Side-chain changes in a nanobody against a DUF3247 domain-containing protein

The target is a DUF3247 domain-containing protein, with this sequence: MGRQARHVYTDQASIHQLESLVEELPANGHVVLLLKDGSSCDGVVSTRPNVQVFRDAEEREGINATVQLERPDVPEWTRQVWLDQIVRVEHLDSIMASEN

The starting nanobody, numbered sequentially like the target, is: QVQLVESGGALVQPGGSLRLSCAASGFTFRYYIMRWYRQAPGKEREWVAAIAGGSDASTYEDSVKGRFTISRDDARNTVYLQMNSLKPEDTAVYYCAAEKKRWGWTSGGPSGVDHWGQGTQVTVSS

Folding the sequences together gives this model.
Amino acid sequence: MGRQARHVYTDQASIHQLESLVEELPANGHVVLLLKDGSSCDGVVSTRPNVQVFRDAEEREGINATVQLERPDVPEWTRQVWLDQIVRVEHLDSIMASEN
Amino acid sequence: QVQLVESGGALVQPGGSLRLSCAASGFTFRYYIMRWYRQAPGKEREWVAAIAGGSDASTYEDSVKGRFTISRDDARNTVYLQMNSLKPEDTAVYYCAAEKKRWGWTSGGPSGVDHWGQGTQVTVSS
Repeated sequence: MGRQARHVYTDQASIHQLESLVEELPANGHVVLLLKDGSSCDGVVSTRPNVQVFRDAEEREGINATVQLERPDVPEWTRQVWLDQIVRVEHLDSIMASEN
Repeated sequence: QVQLVESGGALVQPGGSLRLSCAASGFTFRYYIMRWYRQAPGKEREWVAAIAGGSDASTYEDSVKGRFTISRDDARNTVYLQMNSLKPEDTAVYYCAAEKKRWGWTSGGPSGVDHWGQGTQVTVSS
């Protein structure tokens, strides 16, 4: 029994990358996430993610993290995103504020 | 008045290189994720590469990693695709695509794209 993840990590480079992404995802931040598969999604960060221990399909232990997005204008909408799948976090509030 | 205009498609030999350009107008370029797609005859349009606005962060479909490089110039409202080590299976019409950063989970496929270019033909033939 335990948390399941498709991918888990134990190497320092991956751990540092995950921790860096955590710092980019503050609660209430309005973000767009560019993902490794070329897709993107936007939303407001529900809570800052944290790195946790997971097991993969082969019962190997390692770390990963998820972030939950929500949209204030769409009740009940949420999306979970695995941090290891994020290529880039864009902070839309900062970008849009600089235009106005 | 939105326009995406691709250019640079040509006939090249295997192993050759091409640089595609896509000039954009009619929208605020930095608010969009820019992408390249391609469509071979009789096949579905498939994603090739994407680049987030205001950064060099990019991602690629597996078969083109290491051979293709996407880049963007926000001052010129232009996105590029540098294509090296071209193979016959890269033959396709290449499309520039723009997707607004405010879209949610449905982005990343053709149905999530807000604006399409007309395409430019790349043919790799021995």

Every structure and binding outcome here is computed, and none has been measured.

Round 1 changes nanobody arginine 35 to tyrosine, glycine 53 to tyrosine and threonine 59 to arginine. The variant is predicted to bind far more weakly, so the starting design remains the parent sequence. In that design, Arg35 and Thr59 hydrogen-bond to the target backbone at Gly38 and Lys36, respectively. Losing those bonds may be costly, but the variant has no reliable pose to confirm it.

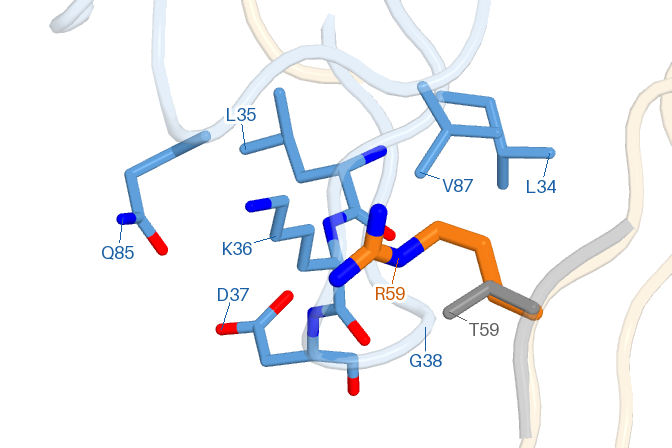
Threonine 59 to arginine near target Leu34, Lys36 and Val87, with the old side chain gray, the new one orange and the target blue. Throughout, dashed lines are the polar contacts of just the one model drawn; the description keeps to bonds found in a majority of the models.

Round 2 pairs glycine 53 to lysine with serine 107 to histidine, and the calculation disfavors it. Gly53 only grazes target Glu90, and Ser107 brushes target Ser39 and Ser40. Larger residues may not fit, although their placement is uncertain.

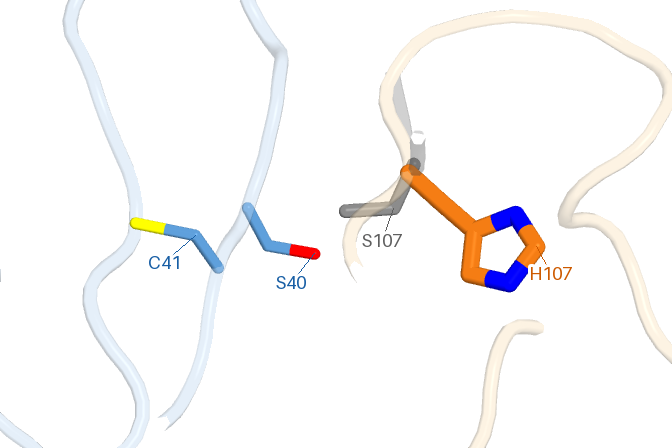
Serine 107 to histidine beside target Ser40 and Cys41.

Round 3 combines arginine 102 to tryptophan, serine 107 to lysine and glycine 108 to leucine, which together are expected to hurt greatly. The original residues, all in the nanobody's third binding loop (CDR3), touch the target only lightly, so lost contacts do not explain the result.

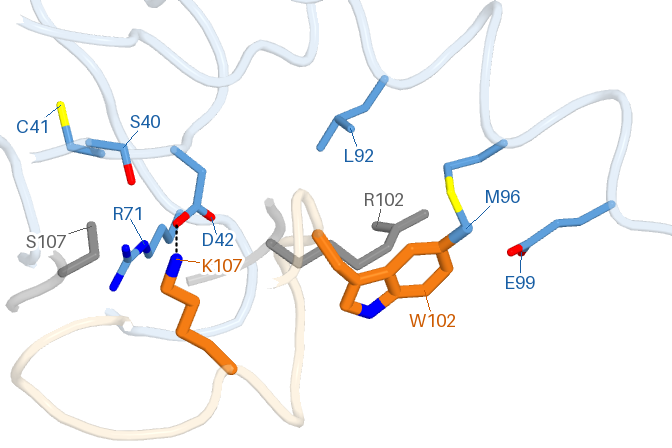
Arginine 102 to tryptophan and serine 107 to lysine, with target Ser40, Asp42 and Leu92.

In round 4, alanine 50 to methionine and alanine 52 to asparagine are strongly disfavored. Ala50 lies near target Leu34 and Gly38, while Ala52 rests against target Arg88 and Glu90. No convincing complex emerges, perhaps because this part of CDR2 approaches too closely to accommodate longer side chains.

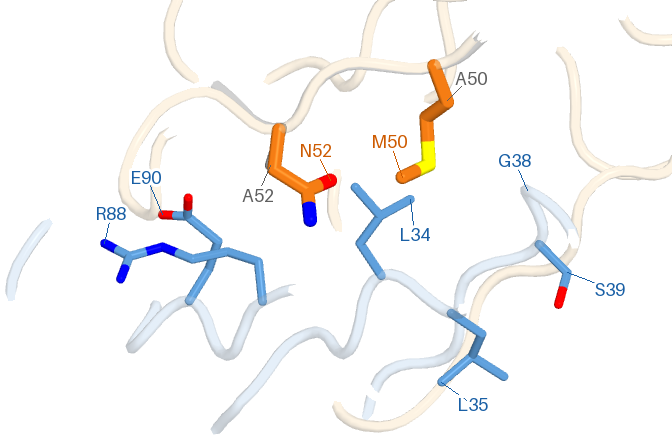
Alanine 50 to methionine and alanine 52 to asparagine, with target Leu34, Arg88 and Glu90.

Round 5 changes only lysine 101 to arginine, and predicted binding is much weaker. Lys101 lies against target Glu90 and forms a salt bridge with it. Arginine keeps the positive charge yet yields no dependable pose, suggesting that its broad, flat guanidinium group cannot stand in for lysine's compact amine.

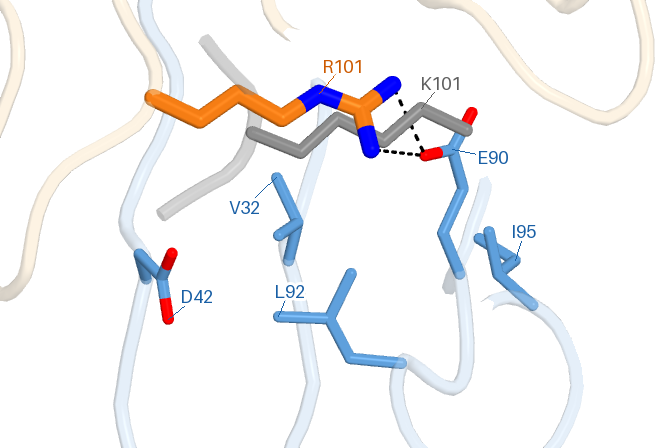
Lysine 101 to arginine near target Val32, Glu90 and Leu92.

Round 6 tries glutamate 99 to tyrosine with glycine 108 to glutamine. The calculation heavily disfavors the pair. Nanobody Glu99 hydrogen-bonds to target Ser40, and Gly108 skims target Gly38 through Ser40. A bulky ring could disrupt that bond, but either change may be responsible.

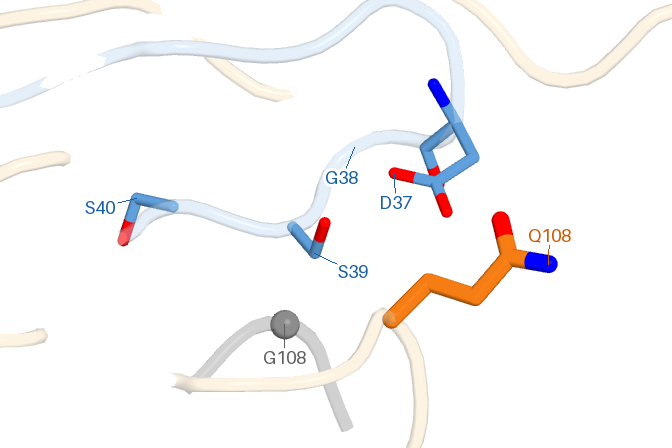
Glycine 108 to glutamine alongside target Asp37 through Ser40.

Round 7 changes tyrosine 31 to arginine and tryptophan 105 to isoleucine. This variant is predicted to bind more tightly and becomes the parent sequence. Arg31 keeps the tyrosine's contacts with target Ile95 and Glu99 and adds a salt bridge to that glutamate. Ile105 gives up the tryptophan's packing against target Trp77 and Arg79 and only grazes Asp42 and Arg71. Elsewhere, nanobody Ala50 settles against target Leu34. The new charge pair is a plausible source of the gain, though neither change is tested alone.

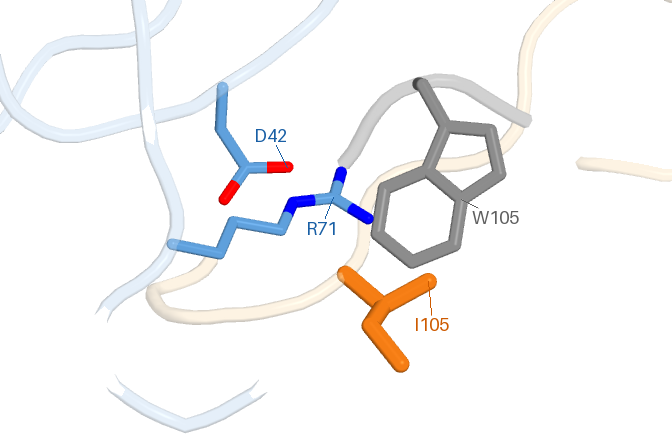
Tryptophan 105 to isoleucine near target Asp42 and Arg71.

Round 8 brings threonine 59 to methionine, glycine 104 to arginine and threonine 106 to glutamate, a set expected to hurt badly. Methionine lacks the hydroxyl with which Thr59 can bond to the backbone of target Lys36. Arginine may also crowd the spot where Gly104 bonds to target Asp42 in the starting design. Without a trustworthy pose, both explanations are tentative.

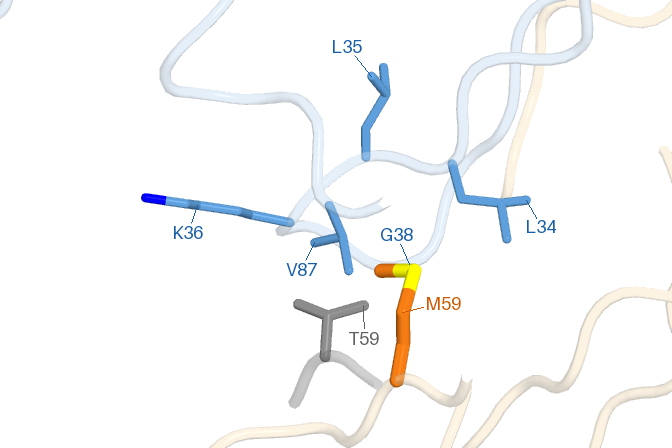
Threonine 59 to methionine beside target Leu34, Lys36 and Val87.

In round 9, tryptophan 103 to isoleucine is favored by the calculation and joins the parent sequence. Both side chains lie against target His30 and Leu92, but isoleucine trades contact with target Met96 for Asp42 and Gly43. The smaller, branched hydrophobic group appears to sit more snugly against the target's strands in this pose.

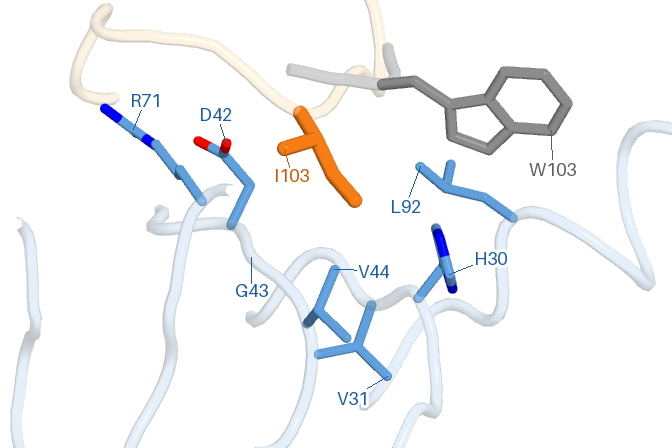
Tryptophan 103 to isoleucine among target His30, Asp42, Gly43 and Leu92.

Round 10 applies lysine 101 to arginine to the updated parent sequence. It is again predicted to bind far more weakly. Lys101 still pairs with target Glu90 in the parent, and the repeated result supports a need for lysine's shape as well as its charge.

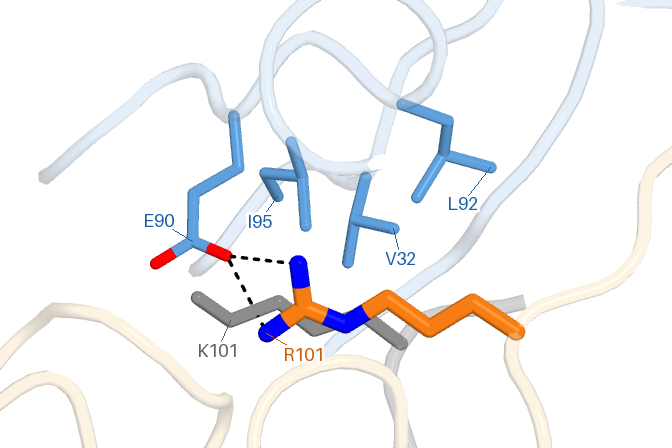
Lysine 101 to arginine near target Glu90, Leu92 and Ile95.

Round 11 groups lysine 101 to arginine, isoleucine 103 to tryptophan and glycine 108 to proline, and is strongly disfavored. The variant cannot be placed reliably. Replacing the lysine that pairs with target Glu90 is enough for a large loss by itself, so this round says little about the other changes.

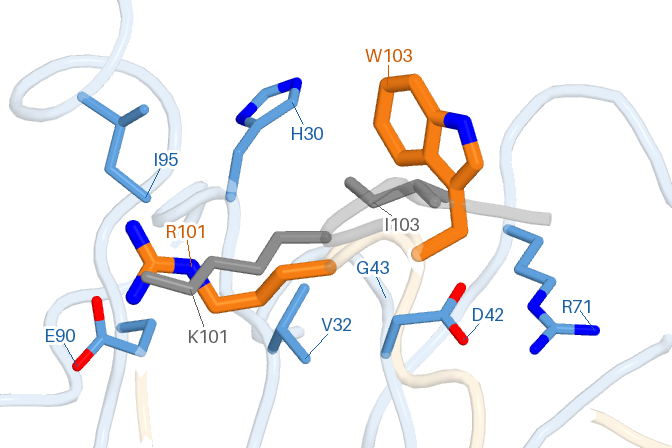
Isoleucine 103 to tryptophan and lysine 101 to arginine, with target His30, Asp42 and Glu90.

Round 12 tests glycine 53 to lysine alone, which is expected to hurt severely. Gly53 just reaches target Glu90, so a positive charge might seem attractive, yet no well-defined complex results. The site may lack room for a side chain, or the loop may need glycine's backbone freedom.

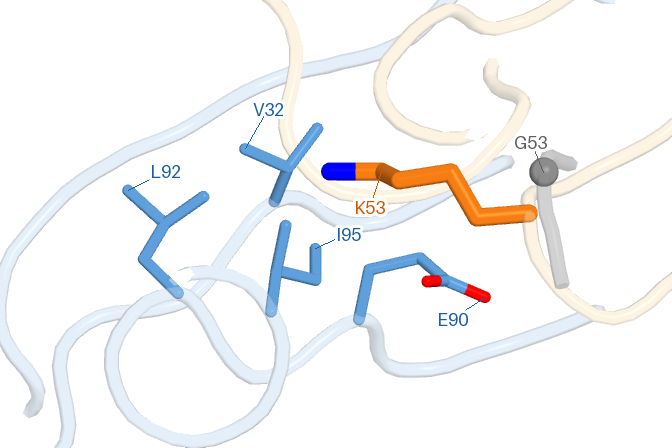
Glycine 53 to lysine near target Val32, Glu90 and Leu92.

In round 13, arginine 30 to proline leaves predicted binding about the same, and the parent sequence keeps arginine. Arg30 hydrogen-bonds to target Ile95 and Ser98 and forms a salt bridge with target Glu99, whereas proline makes no lasting contact. These polar interactions seem to add little, perhaps because water competes for them.

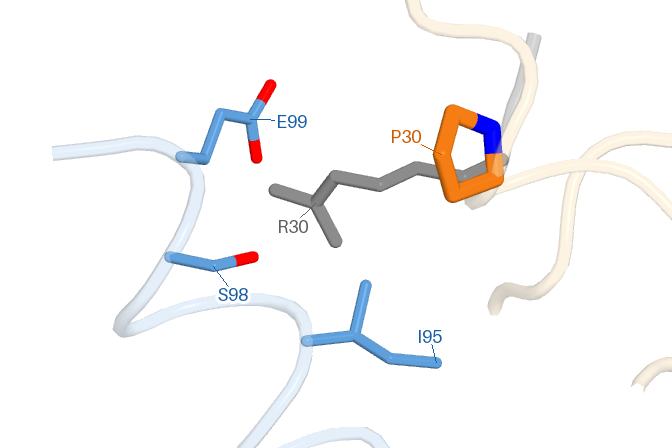
Arginine 30 to proline beside target Ile95, Ser98 and Glu99.

Round 14 changes arginine 102 to glycine, threonine 106 to valine and glycine 108 to proline. Much weaker binding is predicted. Arg102 and Thr106 make only glancing contacts around target Asp42, and Gly108 has no steady partner, so the contacts offer no clear explanation.

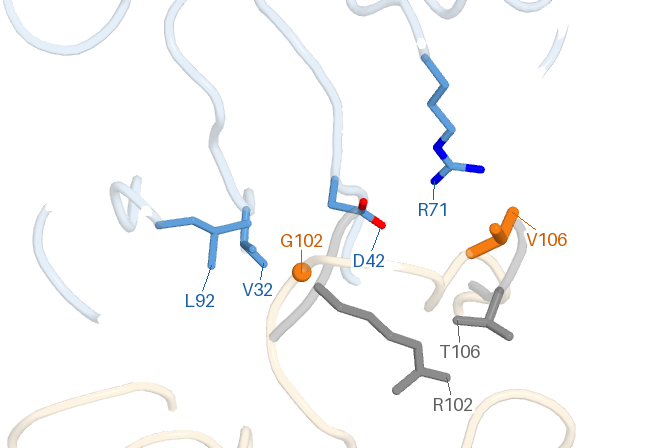
Arginine 102 to glycine and threonine 106 to valine, with target Val32, Asp42 and Arg71.

Round 15 combines isoleucine 103 to tryptophan, isoleucine 105 to tryptophan and glycine 108 to proline. The set is expected to help, and all three enter the parent sequence. The pose shifts: Trp103 keeps isoleucine's contacts with target His30, Asp42 and Gly43, leaves Leu92, and reaches Val44, Arg71, Pro72, Asp73 and Ser98. Where Ile105 and Gly108 had no steady partners, Trp105 lies against target Leu35, Ser39 and Cys41, and Pro108 against target Gly38 and Ser39.

Nanobody Gly104 and Thr106 now form backbone-to-backbone hydrogen bonds with target Asp42 and Ser40, much as neighboring strands do, and nanobody Ile33 meets target Leu34. In exchange, Arg30 and Arg31 stop packing against target Glu99, and Arg30 loses its bond to target Ser98. Since isoleucine is preferred at 103 in round 9, the value of tryptophan probably depends on its neighbors, with proline perhaps stiffening a loop shape that seats both rings.

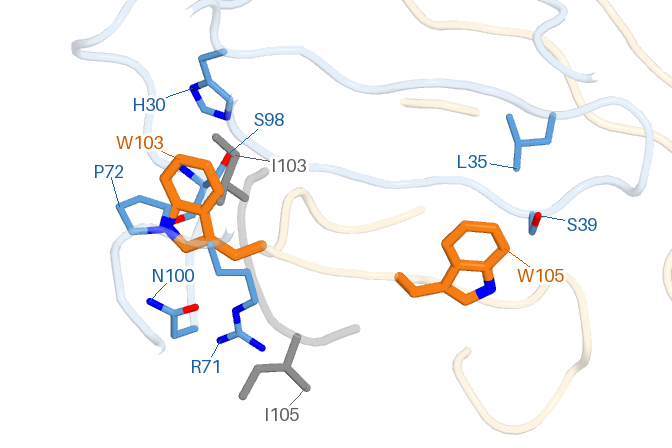
Isoleucine 103 to tryptophan and isoleucine 105 to tryptophan, with target His30, Leu35, Ser39 and Pro72.

Round 16 introduces glycine 53 to asparagine, serine 58 to tryptophan and arginine 102 to aspartate, and the calculation sharply disfavors it. Arg102 now rests against target Glu99, which could repel an aspartate. Added bulk at Gly53, near target Glu90, or Ser58, near target Val87, could also contribute.

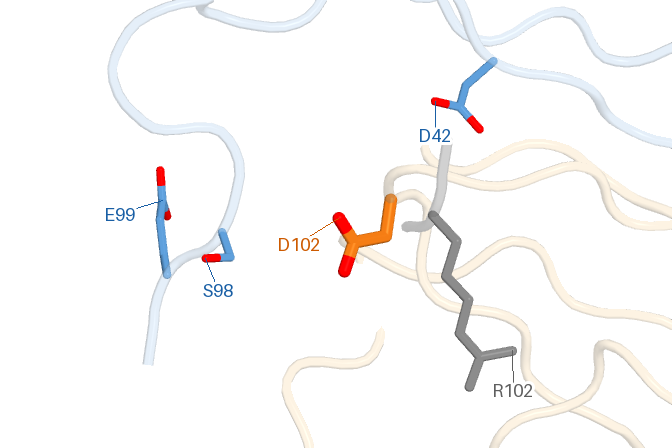
Arginine 102 to aspartate near target Asp42, Ser98 and Glu99.

With arginine 31 to tyrosine and isoleucine 33 to leucine, the round 17 variant is predicted to bind far more weakly. In the parent sequence, Arg31 only brushes target Glu90, Leu92 and Asp93, while Ile33 presses on target Leu34. Either lost positive charge near the acidic residues or altered hydrophobic shape could matter, and the variant's pose is too uncertain to decide.

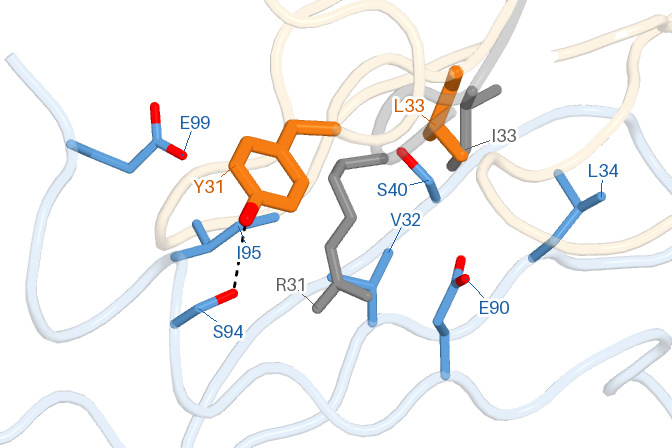
Arginine 31 to tyrosine and isoleucine 33 to leucine, with target Leu34, Glu90 and Glu99.

The best design overall comes from round 15 and is predicted to bind far more tightly than the start. Because both tryptophans return, its only net changes are tyrosine 31 to arginine and glycine 108 to proline: QVQLVESGGALVQPGGSLRLSCAASGFTFRRYIMRWYRQAPGKEREWVAAIAGGSDASTYEDSVKGRFTISRDDARNTVYLQMNSLKPEDTAVYYCAAEKKRWGWTSPGPSGVDHWGQGTQVTVSS

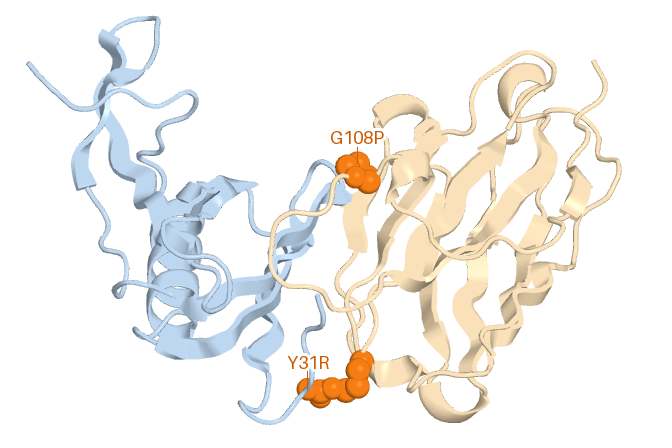
The final complex, with the target pale blue, the nanobody pale orange and the changed side chains, Arg31 and Pro108, as orange spheres.

The predictions favor a binder whose CDR3 backbone pairs with target Ser40 and Asp42 through Thr106 and Gly104, flanked by large aromatic side chains at 103 and 105 and proline at 108. Arginine at 31 accompanies this arrangement, although its separate contribution is unresolved. Lysine at 101 supplies the salt bridge to target Glu90, and nanobody Arg35, Thr59 and Glu99 supply hydrogen bonds to target Gly38, Lys36 and Ser40. Hydrophobic Ile33 and Ala50 cover target Leu34, framework Trp47 covers target Asp37 and Gly38, and small residues at 52, 55 and 57 lie against target Arg88.

The clearest changes to avoid are arginine at 101 and lysine at 53, each disfavored alone. Bulk at 50 and 52 and replacements of Thr59 or Arg102 are also suspect, though tested only in combinations. Position 30 tolerates proline in the pose where it is tried, a reminder that a residue rich in modelled contacts need not carry the interface.